Student: The target is a bacterial VOC domain-containing protein: MTIEAVGATSISVSNLDQAIDFYTRLLGFEEYRERLHIRGPAIEKIFGIPTAEGDVAFVRLGGFDLELFAFEAPDGFKKNPLRFTDTGGFSMSLRSGSFDDEYRRLKREGVSFKSEPVEYEGRIKVAVMCDPDGNCMQLTSWPAEEA

The starting nanobody, numbered sequentially, is: QVQLQESGGGLVQAGGSLTLSCAVSGLTLSKLMMGWFRQAPGKEREFVAAINRDGDILYYTDSVKGRFTISRDNAKNTVFLQMNSLKPEDTAVYYCAASEEDLFWEHLRAESFDYWGQGTQVTVSS

Tutor: All structures and outcomes here are computed predictions, with no experimental check.

Student: What do Asp56→Ser and Arg109→Gln do to the nanobody?

Tutor: The calculation rates this candidate about level with the start, which remains the working design. In CDR2, serine keeps aspartate's backbone hydrogen bond to the target's Ala42 but loses contact with Pro41. In CDR3, either residue at 109 only grazes the target's Arg33. Neither original charge seems essential.

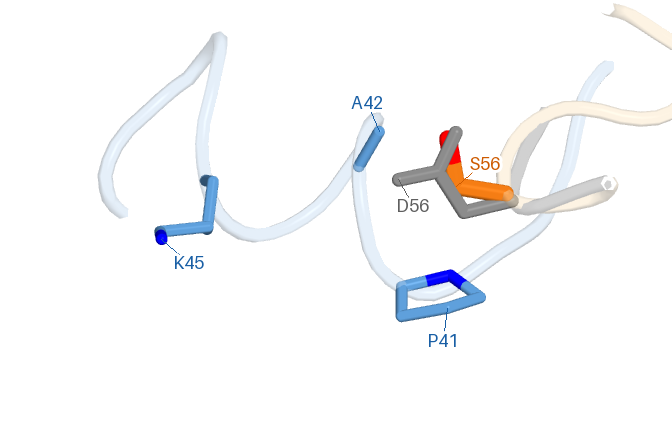
Asp56→Ser near the target's Pro41, Ala42 and Lys45, with the old side chain gray, the new one orange and target residues blue. These views use one predicted model apiece and draw its polar contacts as dashes; some don't hold up in repeat predictions, and the text doesn't count them.

Student: And Ile57→Pro with Arg109→Glu?

Tutor: That underperforms badly in silico, with no reliable placement on the target. Ile57 rests against the target's helical Ala42 and Ile43. Proline might distort CDR2 there, though the charge reversal at 109 could also matter.

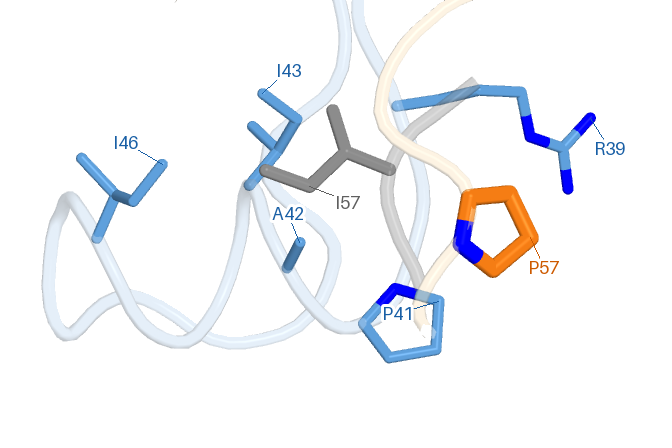
Ile57→Pro beside the target's Ala42 and Ile43.

Student: What about Asp56→Phe and Arg109→Lys?

Tutor: They come out far behind, and the predicted arrangement is uncertain. Lysine preserves the charge at 109, so I suspect the ring, which may crowd the target's Pro41 and Ala42.

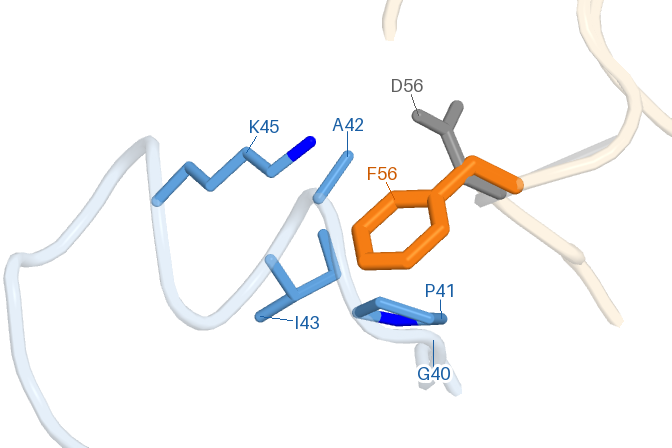
Asp56→Phe, laid onto the earlier pose, near the target's Pro41 and Ala42.

Student: How do Leu58→Ile and Phe104→Leu fare?

Tutor: The modelled interaction is essentially unchanged, so neither is kept. Isoleucine retains the backbone hydrogen bond to the target's Arg39 but gives up leucine's packing. CDR3 position 104 still just brushes the target's Ile46. A new salt bridge from the binder's Asp56 to the target's Lys45 may compensate.

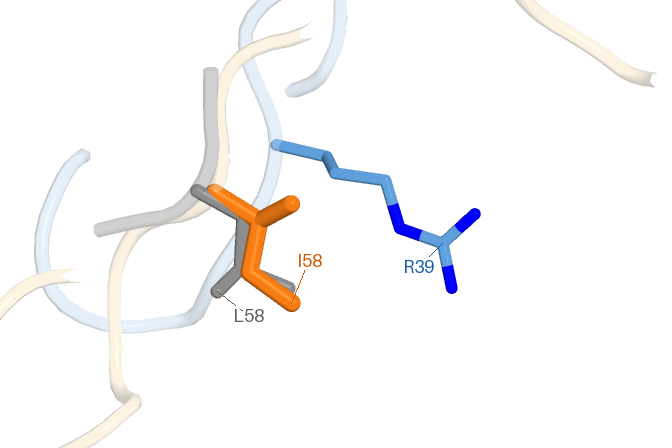
Leu58→Ile beside the target's Arg39.

Student: Suppose we take Leu58→Met and Leu108→Ala?

Tutor: The modelled interaction gets weaker. Methionine reproduces leucine's contacts with the target's Arg39, but CDR3 position 108 loses its backbone hydrogen bond to the target's Arg33. The binder's Glu106 picks up such a bond, so the contacts explain the decline only partly.

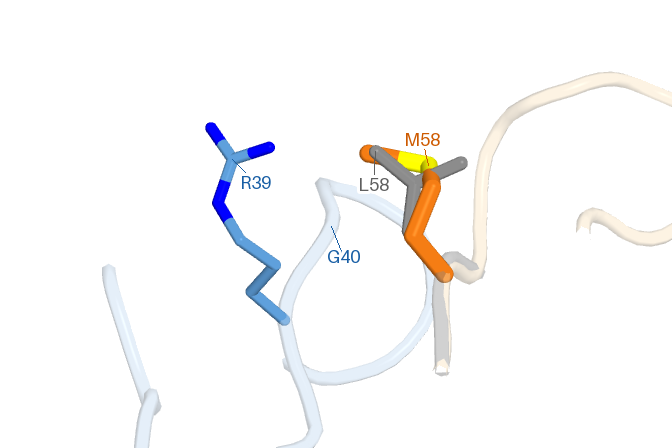
Leu58→Met near the target's Arg39 and Gly40.

Student: What happens with Ile57→Val and Arg109→Lys?

Tutor: This candidate comes out behind in the prediction. Valine, a carbon shorter, touches the target's Ala42 but no longer Ile43, while position 109 stays peripheral. That suggests hydrophobic reach matters at 57.

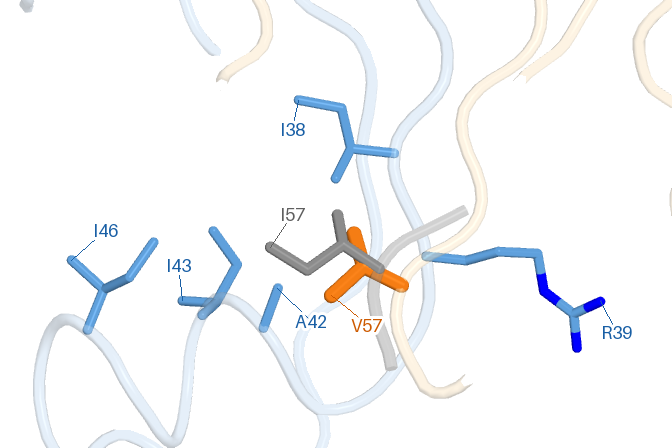
Ile57→Val near the target's Ala42 and Ile43.

Student: And Asp56→Leu together with Leu58→Ala?

Tutor: The calculation strongly disfavors them and finds no convincing complex. Leucine puts a greasy group by the target's Pro41, and alanine removes most of the side chain lying against Arg39. Either could be responsible.

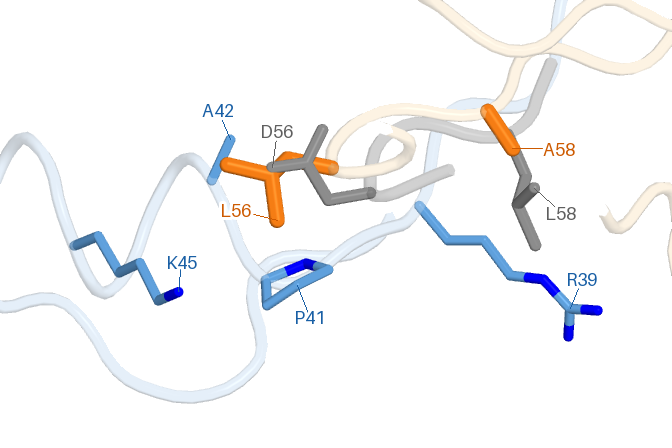
Asp56→Leu and Leu58→Ala near the target's Arg39, Pro41 and Ala42.

Student: What if those positions get Asp56→Thr and Leu58→Thr?

Tutor: The pair underperforms in silico. Both backbone hydrogen bonds survive, but Thr58 no longer lies against the target's Arg39. The binder's Ile57 gains contact with the target's Ile38, and its Lys65 with Asp55, to no net benefit. Isoleucine at 58 loses the same packing without a decline, so the cause is unclear.

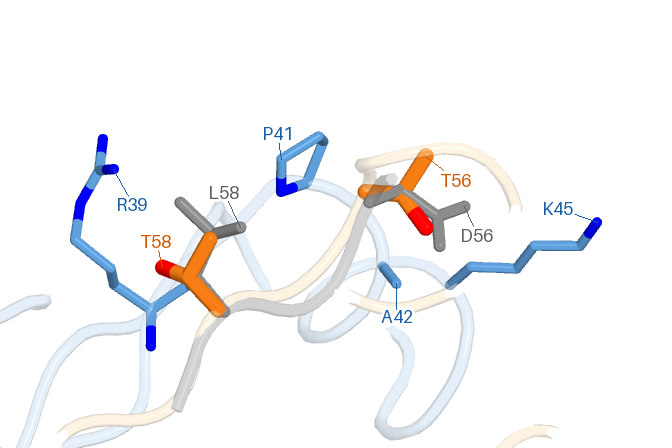
Asp56→Thr and Leu58→Thr near the target's Arg39, Pro41 and Ala42.

Student: How about Ile57→Thr with Tyr59→Leu?

Tutor: They fall far behind in the prediction, leaving no trustworthy pose. Threonine brings a hydroxyl to the target's nonpolar Ala42 and Ile43, while leucine replaces the CDR2 ring resting on Ile38. Together they probably erode the hydrophobic contact.

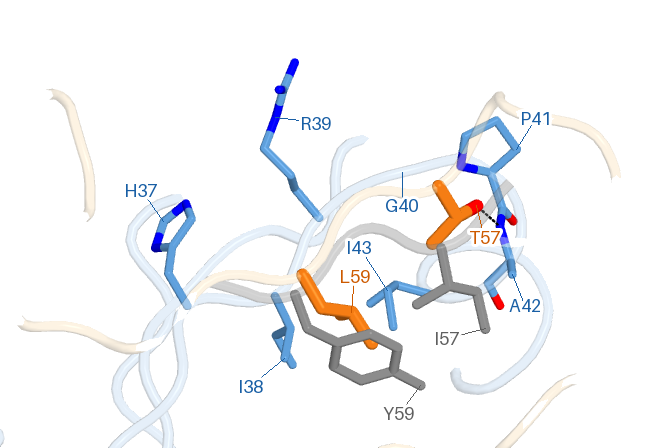
Ile57→Thr and Tyr59→Leu near the target's Ile38, Ala42 and Ile43.

Student: In CDR3, what do Phe104→Met and Trp105→Arg do?

Tutor: The candidate underperforms severely in silico and cannot be placed with confidence. The binder's Phe104 is marginal, but Trp105 nestles against the target's Ile38, Ile46, Phe47 and Phe58. Putting a charge into that oily patch is the likelier problem.

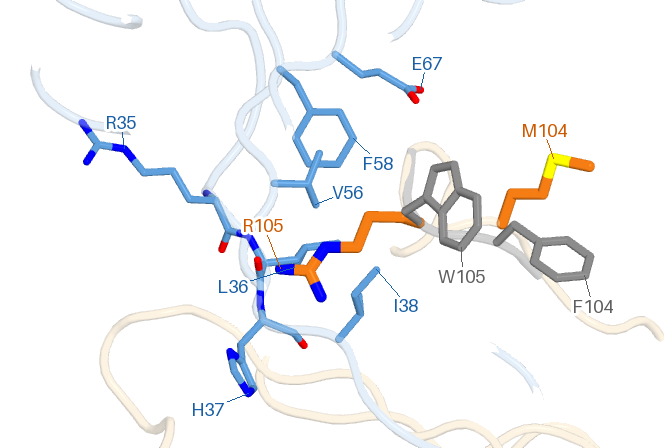
Trp105→Arg and Phe104→Met, laid onto the earlier pose, near the target's Leu36, Ile38 and Phe58.

Student: And Met33→Phe with Leu108→Ala?

Tutor: These are heavily disfavored by the calculation, with no dependable binding mode. The binder's Met33, in CDR1, makes no lasting target contact, so a ring might disturb the nanobody's own loops. Alanine may again cost the backbone bond to the target's Arg33.

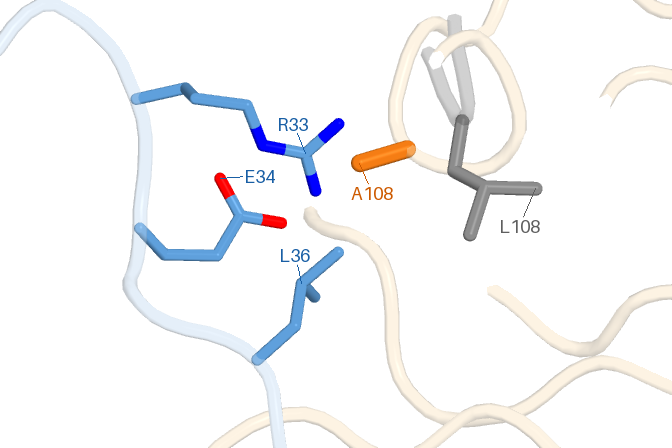
Leu108→Ala, laid onto the earlier pose, near the target's Arg33, Glu34 and Leu36.

Student: What comes of Ile57→Ser and Leu58→Gln?

Tutor: The modelled interaction gets much weaker, and the pose is unresolved. Glutamine could plausibly lie along the target's Arg39, but serine is small and polar where isoleucine covers Ala42 and Ile43, making it my main suspect.

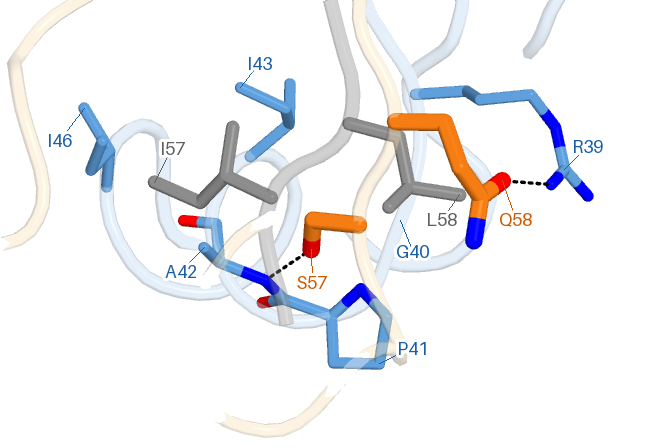
Ile57→Ser and Leu58→Gln near the target's Arg39, Ala42 and Ile43.

Student: What about Leu58→Glu and Glu106→Asp?

Tutor: This candidate outperforms the start in silico and becomes the working design. Glu58 keeps the backbone hydrogen bond to the target's Arg39 and adds a salt bridge, which leucine cannot form. Asp106 trades contact with the target's Phe58 for a backbone hydrogen bond to Arg33, though it remains near the like-charged Glu67. Either mutation could supply the gain.

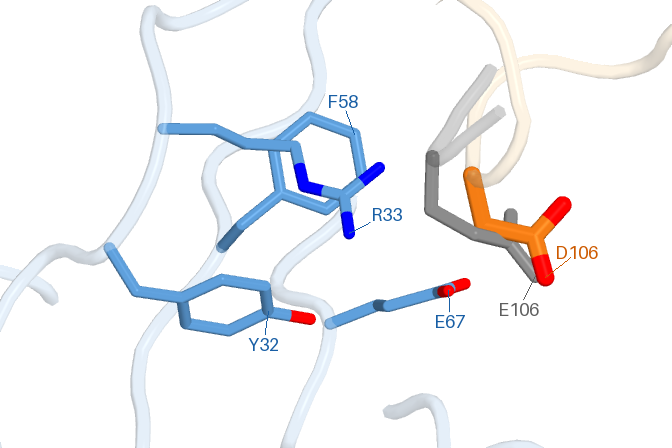
Glu106→Asp near the target's Arg33, Phe58 and Glu67.

Student: From there, how do Arg53→Lys and Leu108→Ala fare?

Tutor: Far behind in the prediction, with no credible placement. The binder's Arg53, in CDR2, has no persistent target contact, and Leu108 now only skims the target's Leu36, so contacts don't explain it. Every candidate with Ala108 loses ground, though always with a second mutation.

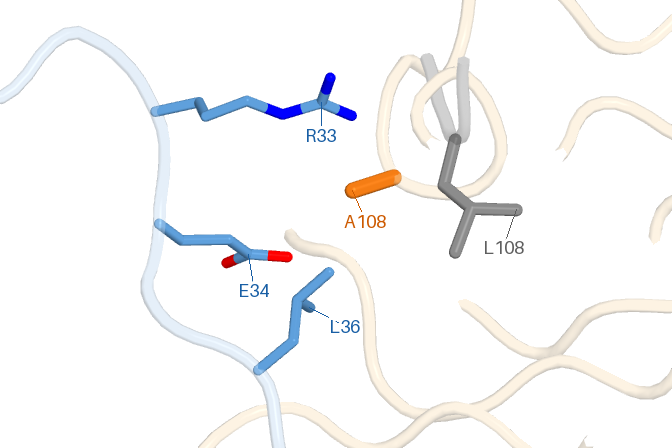
Leu108→Ala near the target's Arg33, Glu34 and Leu36.

Student: And Tyr59→Met with Asp106→Ser?

Tutor: The calculation disfavors them. Methionine still contacts the target's Ile38. Serine keeps the backbone bond to Arg33, touches Phe58 and removes the like charge near Glu67. However, the binder's Trp105, while reaching the target's Ile43, loses its hydrogen bond to Glu67, which may outweigh that relief.

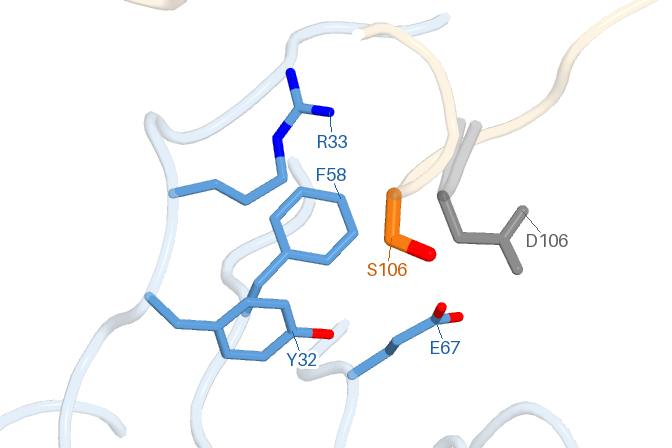
Asp106→Ser near the target's Arg33, Phe58 and Glu67.

Student: What do Ile57→Phe and His107→Val do?

Tutor: The modelled interaction gets stronger, and both join the working design. The larger ring keeps the target's Ala42 and Ile43 and extends to Ile38 and Ile46, apparently filling that hydrophobic patch better. Position 107 swaps a faint contact with the target's Arg33 for one with Leu36.

The interface also shifts. The binder's Trp105 gains the target's Leu36 and Val56, and Asp106 forms a salt bridge with the target's Arg33. Meanwhile, the binder's Tyr59 leaves the target's Ile38, and its Thr61 and Asp62 lose hydrogen bonds to the target's Glu34 and Arg35. Phenylalanine is the likelier driver, but it is not isolated.

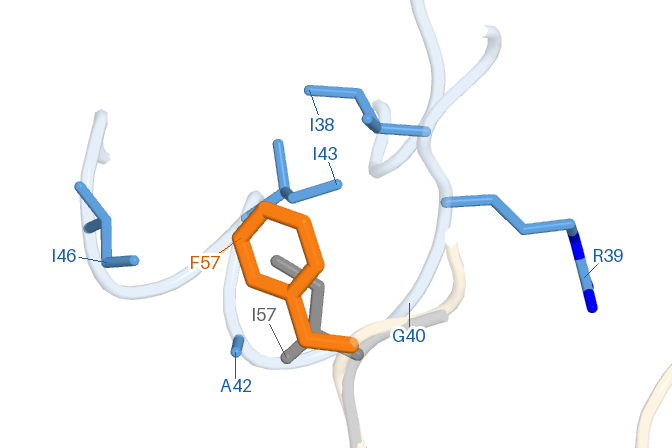
Ile57→Phe among the target's Ile38, Ala42, Ile43 and Ile46.

Student: And Phe57→Arg with Asp106→Ser?

Tutor: They underperform by a wide margin in silico, and no firm pose emerges. Arginine brings charge into the ring's hydrophobic site, and serine cannot keep the salt bridge to the target's Arg33. Both probably hurt.

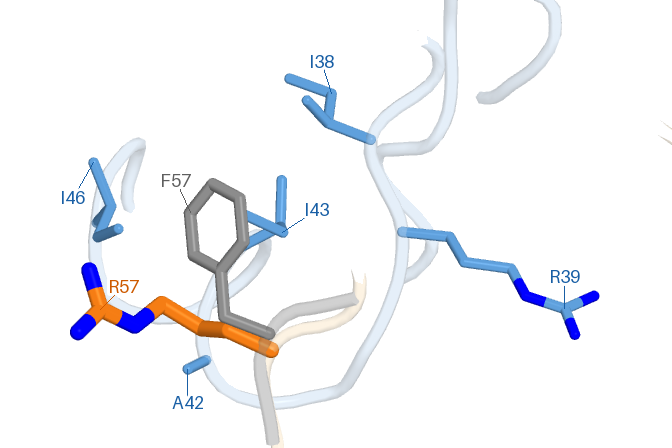
Phe57→Arg near the target's Ile38, Ala42, Ile43 and Ile46.

Student: Which design is best overall?

Tutor: The one carrying Ile57→Phe, Leu58→Glu, Glu106→Asp and His107→Val. It comes out far ahead of the start in the prediction, with a moderately confident interface: QVQLQESGGGLVQAGGSLTLSCAVSGLTLSKLMMGWFRQAPGKEREFVAAINRDGDFEYYTDSVKGRFTISRDNAKNTVFLQMNSLKPEDTAVYYCAASEEDLFWDVLRAESFDYWGQGTQVTVSS

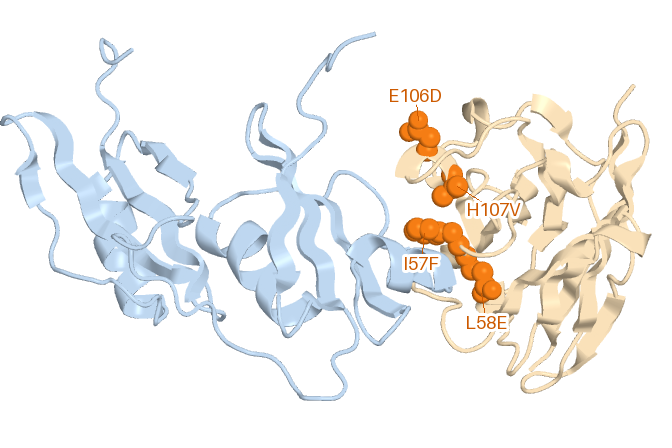
The final complex, with the target pale blue, the binder pale orange and the changed side chains as orange spheres.

Student: So what does this target want from a binder?

Tutor: The predictions favor two aromatic anchors: Phe57 against the target's Ile38, Ala42, Ile43 and Ile46, and Trp105 against its Leu36, Ile38, Val56, Phe58 and Phe69, with a hydrogen bond to Glu67. They also favor acidic side chains at binder positions 58 and 106, paired with the target's Arg39 and Arg33.

Backbone hydrogen bonds from the binder's Asp56, Glu58 and Tyr60 to the target's Ala42, Arg39 and His37 appear to align the interface, supported by a salt bridge from framework Lys65 to the target's Asp55.

Bearing in mind that the mutations come in pairs, the predictions argue against bulky hydrophobic residues at binder position 56, against small, polar or charged ones at 57, and against replacing Trp105 with arginine or trimming Leu108 to alanine.